The antibody in this design run covers a compact surface on a sodium:proton antiporter from Alphaproteobacteria: a few strands, the start of a helix and the loops beside them. Nothing here was assayed; the structures and all effects on binding are a model's predictions.

Target: MTRLFAWTRLLLIFLRELALATWDTIKAVLGATHKLSPAILAVPLDLRSDAAITLFANMVTLTPGTTSLEVSEDKRTLYVHCLDAPDPEAAIRGMKSSLERAVMEALP

Starting antibody Fv: VH: QVQLVQSGAEVKKPGASVKVSCRASGYTFTSYAISWVRQAPGQGLEWMGWISPSYGYTDYSQKLQGRVTMTTDTSTNTVYMELRTLQSDDTAVYYCARTGNPYYVDKLPNAMDVWGQGTTVTVSS VL: DVVMTQSPLSLPVTLGQPASISCRSSQSIPPEKPYITLNWFQQGPGQSPRRLIYKVSNLDSGVPDRFSGSGSGTDFTLKISRVEAEDVGVYYCMQAQPFTDTFGGGTKVEIK

A model of the two together, with the target as the first chain:
Amino acid sequence: MTRLFAWTRLLLIFLRELALATWDTIKAVLGATHKLSPAILAVPLDLRSDAAITLFANMVTLTPGTTSLEVSEDKRTLYVHCLDAPDPEAAIRGMKSSLERAVMEALP
Amino acid sequence: QVQLVQSGAEVKKPGASVKVSCRASGYTFTSYAISWVRQAPGQGLEWMGWISPSYGYTDYSQKLQGRVTMTTDTSTNTVYMELRTLQSDDTAVYYCARTGNPYYVDKLPNAMDVWGQGTTVTVSS
Amino acid sequence: DVVMTQSPLSLPVTLGQPASISCRSSQSIPPEKPYITLNWFQQGPGQSPRRLIYKVSNLDSGVPDRFSGSGSGTDFTLKISRVEAEDVGVYYCMQAQPFTDTFGGGTKVEIK
């Protein structure tokens, strides 16, 4: 019941993030006047279970423009390649406040 | 010329707090983080934590978590480190050091390429 | 928790002779991973620390070429090909990773 609502919310958030990232990727690929700033980011994880971390990492990778590279040995950091990350703190805040939080609610 | 200038020496009693400033110049302040490192007399270097001036994100060493607070003032390009509930073993020289943004792991050299002159904090009864 | 172990703790040297300082990490530092690395710092008497070497083997700006760094995995070495009087001080290795830096215990280099 509460978990069904949490999973539905996670799906909706993921679809929203997918649409926004697809639009940003389309703009980047079409060579708009914006210069790409590719980067590898260190995303600090609040998730603790292997299942939750795996789900989050997979959703990040399925989002255009980002690819999960590795989870640190202590499982506290996800390394993510970003096609365009000129402001890394904003990008990380976005991932944590939307996808990571939704995963935490759906899969404790 | 890239430079970090720290506030002057302080003498404190146990239980008090201290706030050390670190003023940056010669570079784009928001492009780099600041780490704090301390060194007790005759001892090695101890990493305390870091702060990003862009959004004020911080991470502190586990030993000091709960006693230390770092803040920034972007209008003066200054970072502050406050250590509360001082004890005698907090007597040390406190350094600020410029470091690469820790969220970028592949773009900027990390790890403390420019250091401040140090601030001596003495905690005595 | 990462532990950095330096040896020797004290290194008396003769001017003009080579010196070698070892640093061992409890955590491997693979060369293919850009997010974990090892740096070397020098601190002269009464002075602030100064970075000598970044990313294992790269000399920082203004560092004499008599300094060199090497190593991989868990074992790293700082070498001074010919010790000069200005090289007196304490040398620290440091493992750097995104949210945490860890210093070694230091190696005091002194003349004679």

Antibody residues carry a VH or VL label and are numbered sequentially along each chain; unlabelled residues belong to the target. Each round is compared with the working design, the best so far.

## Round 1: VH 57 and VL 97

What does VH Y57D with VL Q97T do?

Prediction: Binding is weaker. VH Y57 rested against target E89, whereas the aspartate makes no lasting contact, perhaps because the two acids repel. VL 97 stays off the target either way. VH Y55 also loses a backbone hydrogen bond to E89, and VL F99 leaves P44, though VL P34 gains contact with I40.

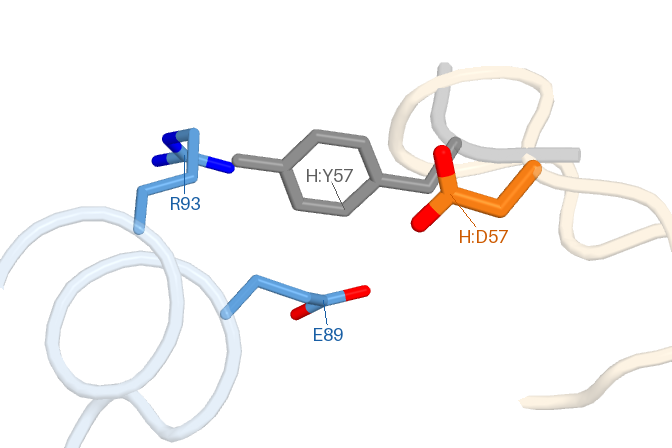
VH Y57D near E89 and R93, with the old side chain gray, the new one orange and target residues blue. In every panel, a dashed line is a polar contact in that particular model; the text follows the consensus of the predictions, so the two can differ.

## Round 2: Two tyrosines and a proline

How does VH Y55H/Y57F/P102L fare?

Prediction: Binding weakens sharply, and the antibody cannot be placed reliably. VH Y55 had hydrogen-bonded to D87 and lain against E89 and R93, a reach histidine may lack. VH P102 only grazed A42, but its rigid ring could shape CDR-H3.

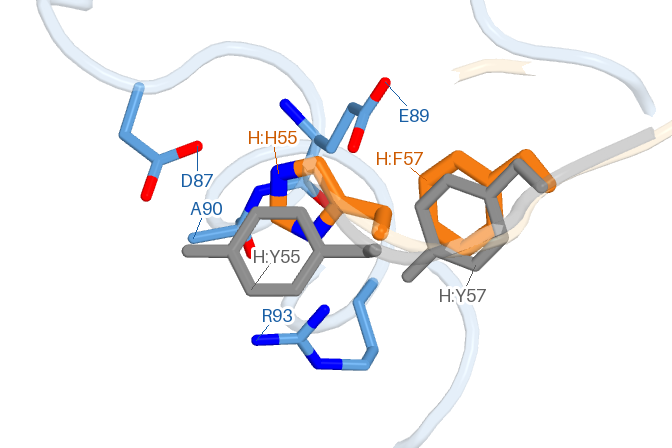
VH Y55H/Y57F, laid onto the earlier pose, near D87, E89 and R93.

## Round 3: CDR-H2

What comes of VH S52R/Y57N?

Prediction: Binding strengthens. The serine's hydrogen bond to E89 becomes an arginine salt bridge, while VH N57 only brushes the glutamate that the tyrosine leaned on. Charge pairing plausibly outweighs that loss and the loss of VH Y55's backbone hydrogen bond. This becomes the working design.

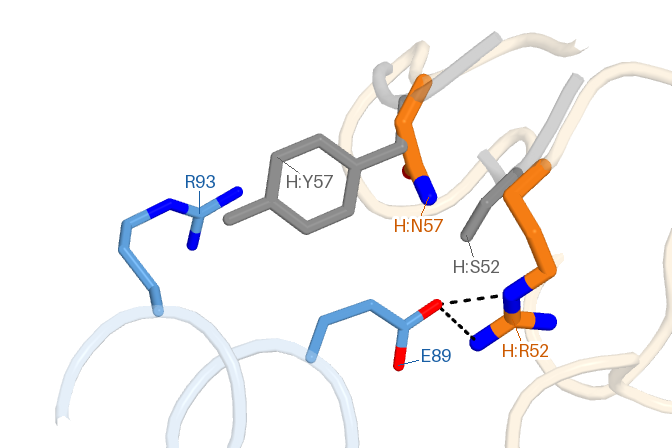
VH S52R/Y57N beside E89 and R93.

## Round 4: Three loops

What about VH S54T/P102S with VL Y35A?

Prediction: Binding is much weaker, with no dependable pose. Alanine cannot reproduce VL Y35's hydrogen bond to E70 or its packing against Y79. The VH positions had little target contact, but losing the proline again could loosen CDR-H3.

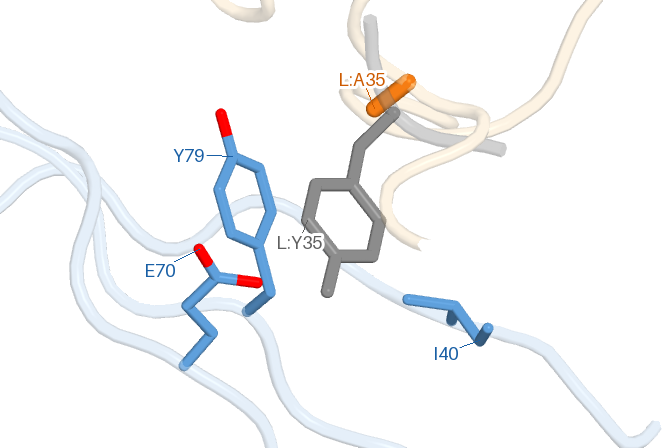
VL Y35A, laid onto the earlier pose, near I40, E70 and Y79.

## Round 5: Moving a lysine

How does VH N101K with VL K33N perform?

Prediction: Binding drops steeply, and the pose is uncertain. Neutral asparagine cannot keep VL K33's salt bridge with E70. Meanwhile, lysine may fit poorly where VH N101 skimmed P88 and E89.

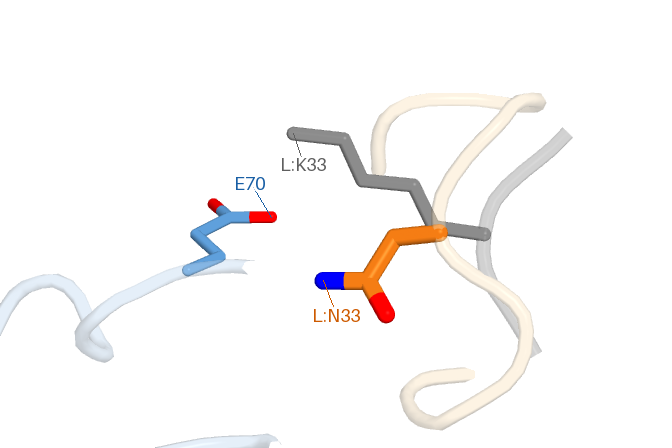
VL K33N, laid onto the earlier pose, beside E70.

## Round 6: Rings and a methyl group

What follows from VH N57Y/N101P/V105I?

Prediction: Binding is far weaker, and no convincing pose emerges. VH 57 regains its original tyrosine, and isoleucine only modestly enlarges the valine that lay against I40, A42 and Y79. Proline at VH 101, which restricts the backbone and lacks asparagine's polar group, is the likelier culprit.

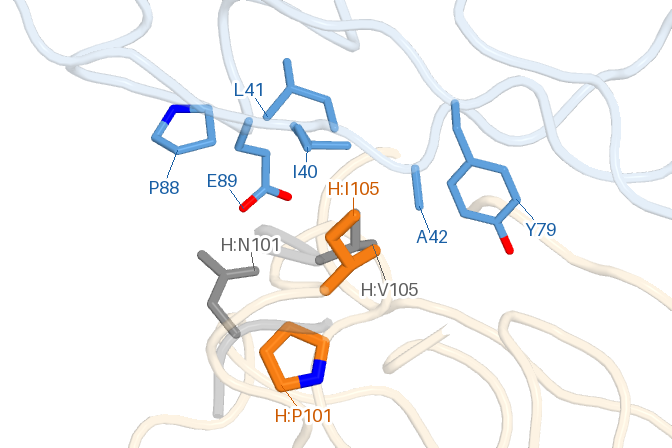
VH V105I/N101P near I40, A42, Y79, P88 and E89.

## Round 7: The CDR-H3 tyrosines

What happens with VH Y103L/Y104L?

Prediction: Binding weakens greatly, leaving the placement unclear. VH Y103 covered P44, E89 and I92. VH Y104 nestled against A39, L41 and P88 and hydrogen-bonded to the backbone of A85 and P86. Leucine is hydrophobic but offers neither a flat ring nor a hydroxyl.

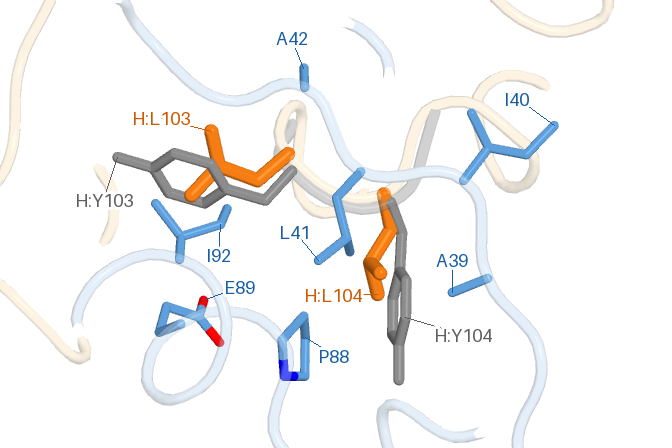
VH Y103L/Y104L among A39, L41, A42, P88, E89 and I92.

## Round 8: Around E89

How does the target take VH R52I/Y55F/N101D?

Prediction: Binding is much weaker. Isoleucine gives up the E89 salt bridge. Phenylalanine packs against E89 and R93 but loses the hydrogen bond to D87, and VH D101 puts a negative charge close to E89. All three plausibly suit this acidic patch poorly.

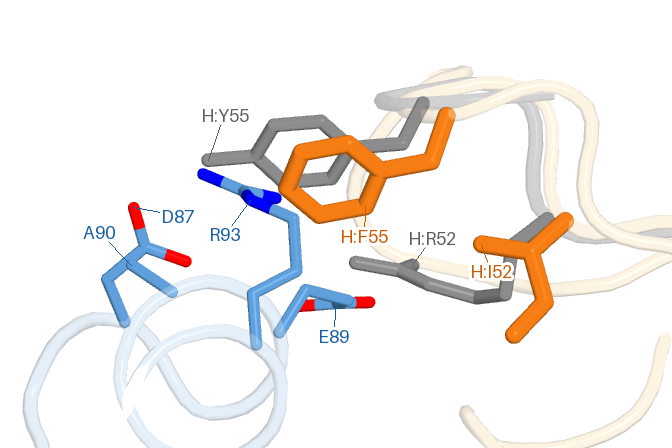
VH Y55F/R52I near D87, E89 and R93.

## Round 9: Relocating a charge

What does VH R52Y/N101K bring?

Prediction: Binding falls a long way. Tyrosine trades the E89 salt bridge for a hydrogen bond, and the lysine finds no stable partner. The antibody shifts, and VH Y55 loses its hold on D87 and E89. A nearby positive charge apparently needs the right geometry too.

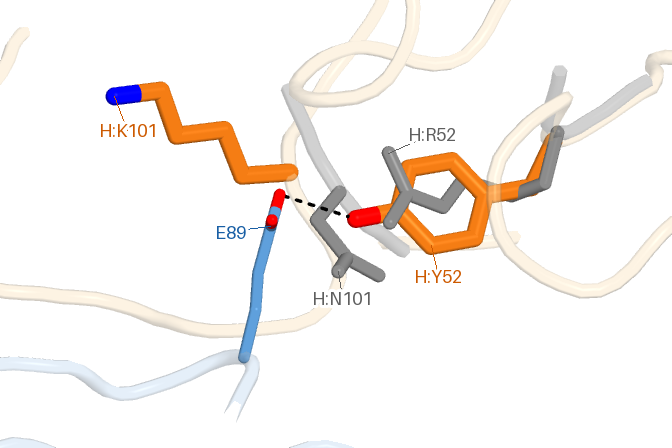
VH R52Y/N101K beside E89, with the old antibody laid onto the new pose.

## Round 10: Aromatics in CDR-H2

Where does VH R52Q/Y55W/N57F lead?

Prediction: Binding is considerably weaker. Tryptophan hydrogen-bonds to both D87 and E89, and phenylalanine adds packing against E89, but VH Q52 makes no sustained contact. The extra aromatic contact seems a poor substitute for the salt bridge.

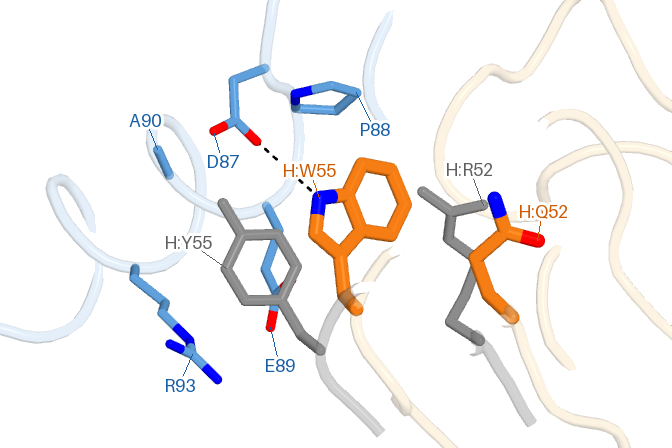
VH Y55W/R52Q near D87, E89 and R93.

## Round 11: Both chains

What is the effect of VH S54Q/V105I with VL Y35R?

Prediction: Binding is stronger. VH I105 keeps the backbone hydrogen bond with I40 and the packing against I40, A42 and Y79, perhaps filling that space better. VH 54 now grazes D87 instead of E89, and VH N101 gains a hydrogen bond to E89. VL R35 loses the tyrosine's contacts with E70 and Y79, so those appear dispensable. No substitution can be credited alone, and all three enter the working design.

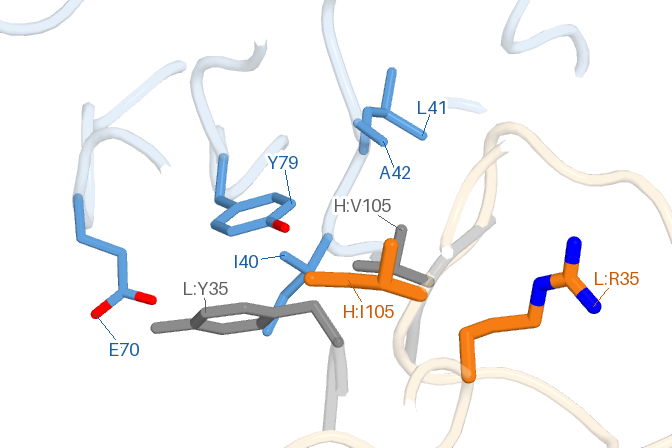
VH V105I and VL Y35R near I40, A42, E70 and Y79.

## Round 12: VH 101 and 104

How does VH N101S/Y104F turn out?

Prediction: Binding weakens markedly, with no trustworthy pose. Serine may be too short to reach E89 as the asparagine did. Phenylalanine keeps the ring but lacks the hydroxyl for bonding to the A85 and P86 backbone.

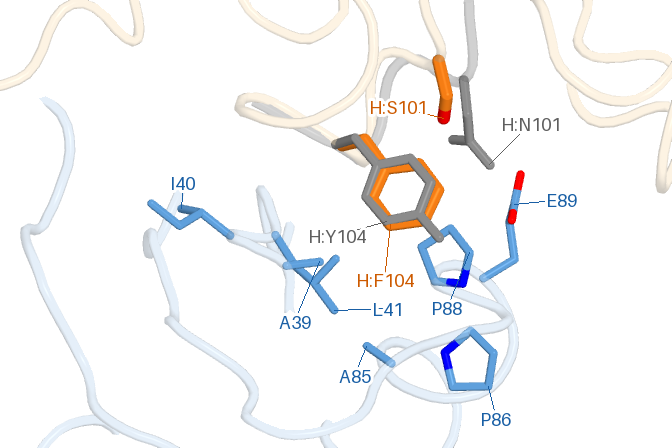
VH Y104F/N101S near L41, A85, P86, P88 and E89.

## Round 13: Aspartates and an asparagine

What results from VH N57D/N101D with VL I36N?

Prediction: Binding is far weaker, and the pose is unresolved. Both aspartates replace neutral neighbours of E89, one of them its hydrogen-bond partner, so repulsion is a reasonable explanation. VL I36 had only slight contact with Y79.

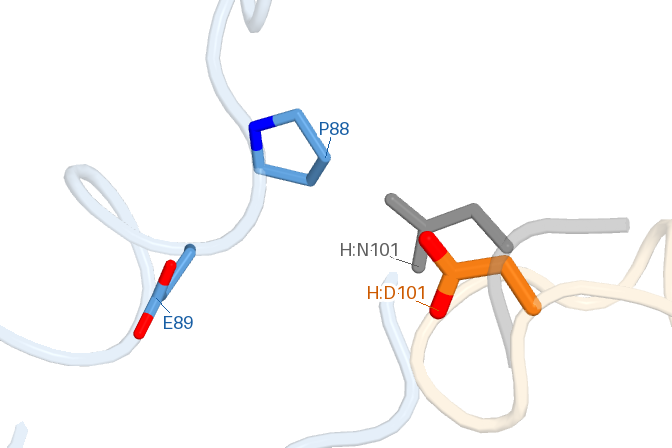
VH N101D beside P88 and E89.

## Round 14: VH 103 and 106

What does VH Y103F/D106G change?

Prediction: Binding declines sharply, without a reliable placement. VH Y103 hydrogen-bonded to A42 through its backbone, which phenylalanine could still do. VH D106 lay against A39 and I40 and bonded to the I40 backbone, so flexible glycine, with no side chain, may be the costlier substitution.

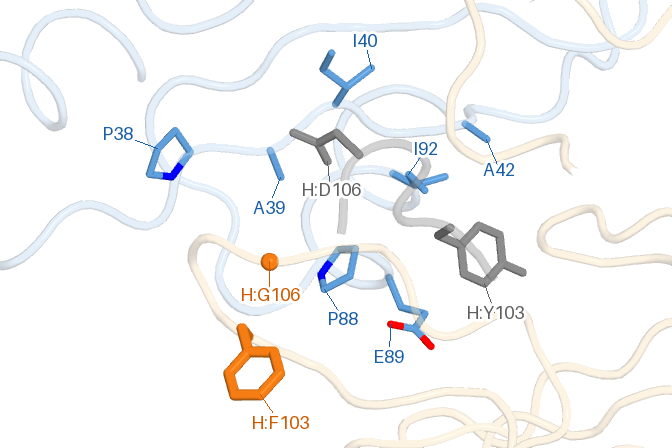
VH Y103F/D106G, laid onto the earlier pose, near A39, I40, A42 and I92.

## Round 15: VH 104 and 106

And VH Y104D/D106P?

Prediction: Binding is much weaker. VH D104 retains only the contact with P88, losing A39, L41 and the hydrogen bonds to A85 and P86. VH P106 touches I40 but no longer bonds to its backbone. Added packing between VL K33 and E70 apparently cannot compensate.

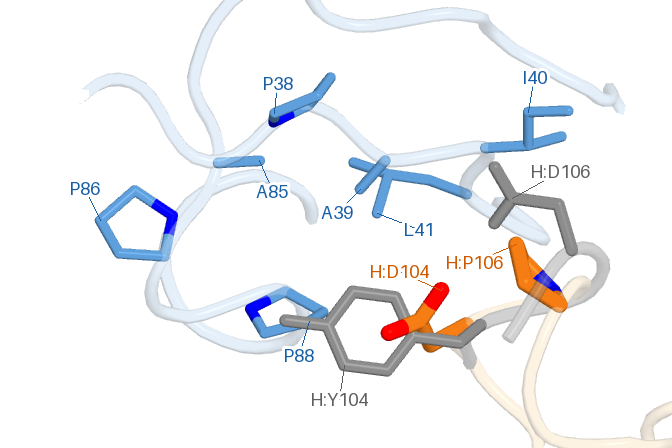
VH Y104D/D106P near A39, I40, L41, A85, P86 and P88.

## Round 16: The CDR3 loops

How does VH Y103A/I105V with VL P98N compare?

Prediction: Binding is greatly weakened, and the model finds no firm pose. Removing the ring that covered P44, E89 and I92 is the likeliest cause, since valine served at VH 105 before and VL P98 only skimmed A42 and Y79.

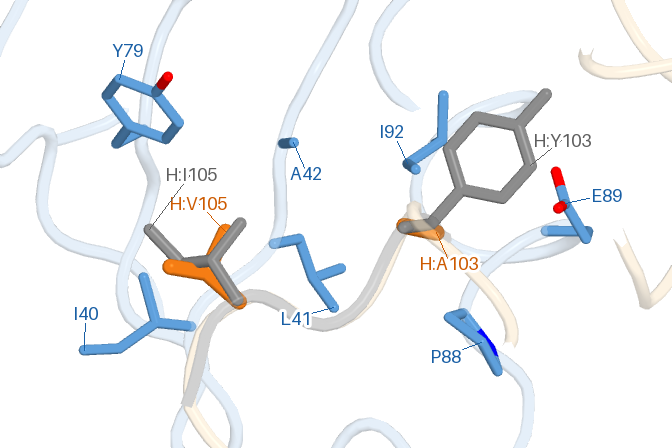
VH Y103A/I105V near I40, A42, Y79, E89 and I92.

## The resulting design

The best design comes from round 11 and carries VH S52R/S54Q/Y57N/V105I with VL Y35R. It is predicted to bind much more strongly than the starting antibody, though confidence in its interface is only moderate.

Final sequence: VH: QVQLVQSGAEVKKPGASVKVSCRASGYTFTSYAISWVRQAPGQGLEWMGWIRPQYGNTDYSQKLQGRVTMTTDTSTNTVYMELRTLQSDDTAVYYCARTGNPYYIDKLPNAMDVWGQGTTVTVSS VL: DVVMTQSPLSLPVTLGQPASISCRSSQSIPPEKPRITLNWFQQGPGQSPRRLIYKVSNLDSGVPDRFSGSGSGTDFTLKISRVEAEDVGVYYCMQAQPFTDTFGGGTKVEIK

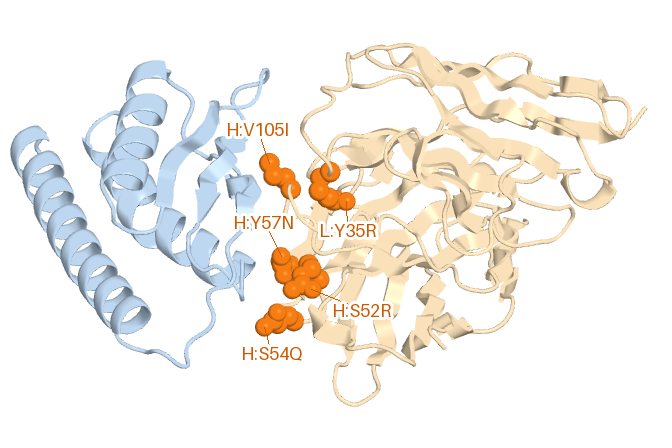
The final complex, with the target pale blue, the antibody pale orange and side chains that differ from the start as orange spheres.

## What this target wants

The predictions favor a CDR-H3 that pairs with the target strand, through backbone hydrogen bonds from VH 103 to A42 and VH 105 to I40. They favor tyrosines at VH 103 and 104, to cover hydrophobic surface and, at VH 104, to bond to the A85 and P86 backbone. A branched hydrophobic side chain suits VH 105. VH D106 and VH K107 add hydrogen bonds to the backbone of I40 and P38, and VL F99 covers A42 and P44.

The acidic residues are best met by positive charges and hydrogen-bond donors: VH R52 and VH N101 for E89, VH Y55 for D87, and VL K33 for E70.

Since substitutions always came in groups, individual roles remain inferences. Still, the predictions argue against placing acids near E89, giving up either salt bridge, trimming the CDR-H3 tyrosines, or replacing VH N101, VH P102 or VH D106.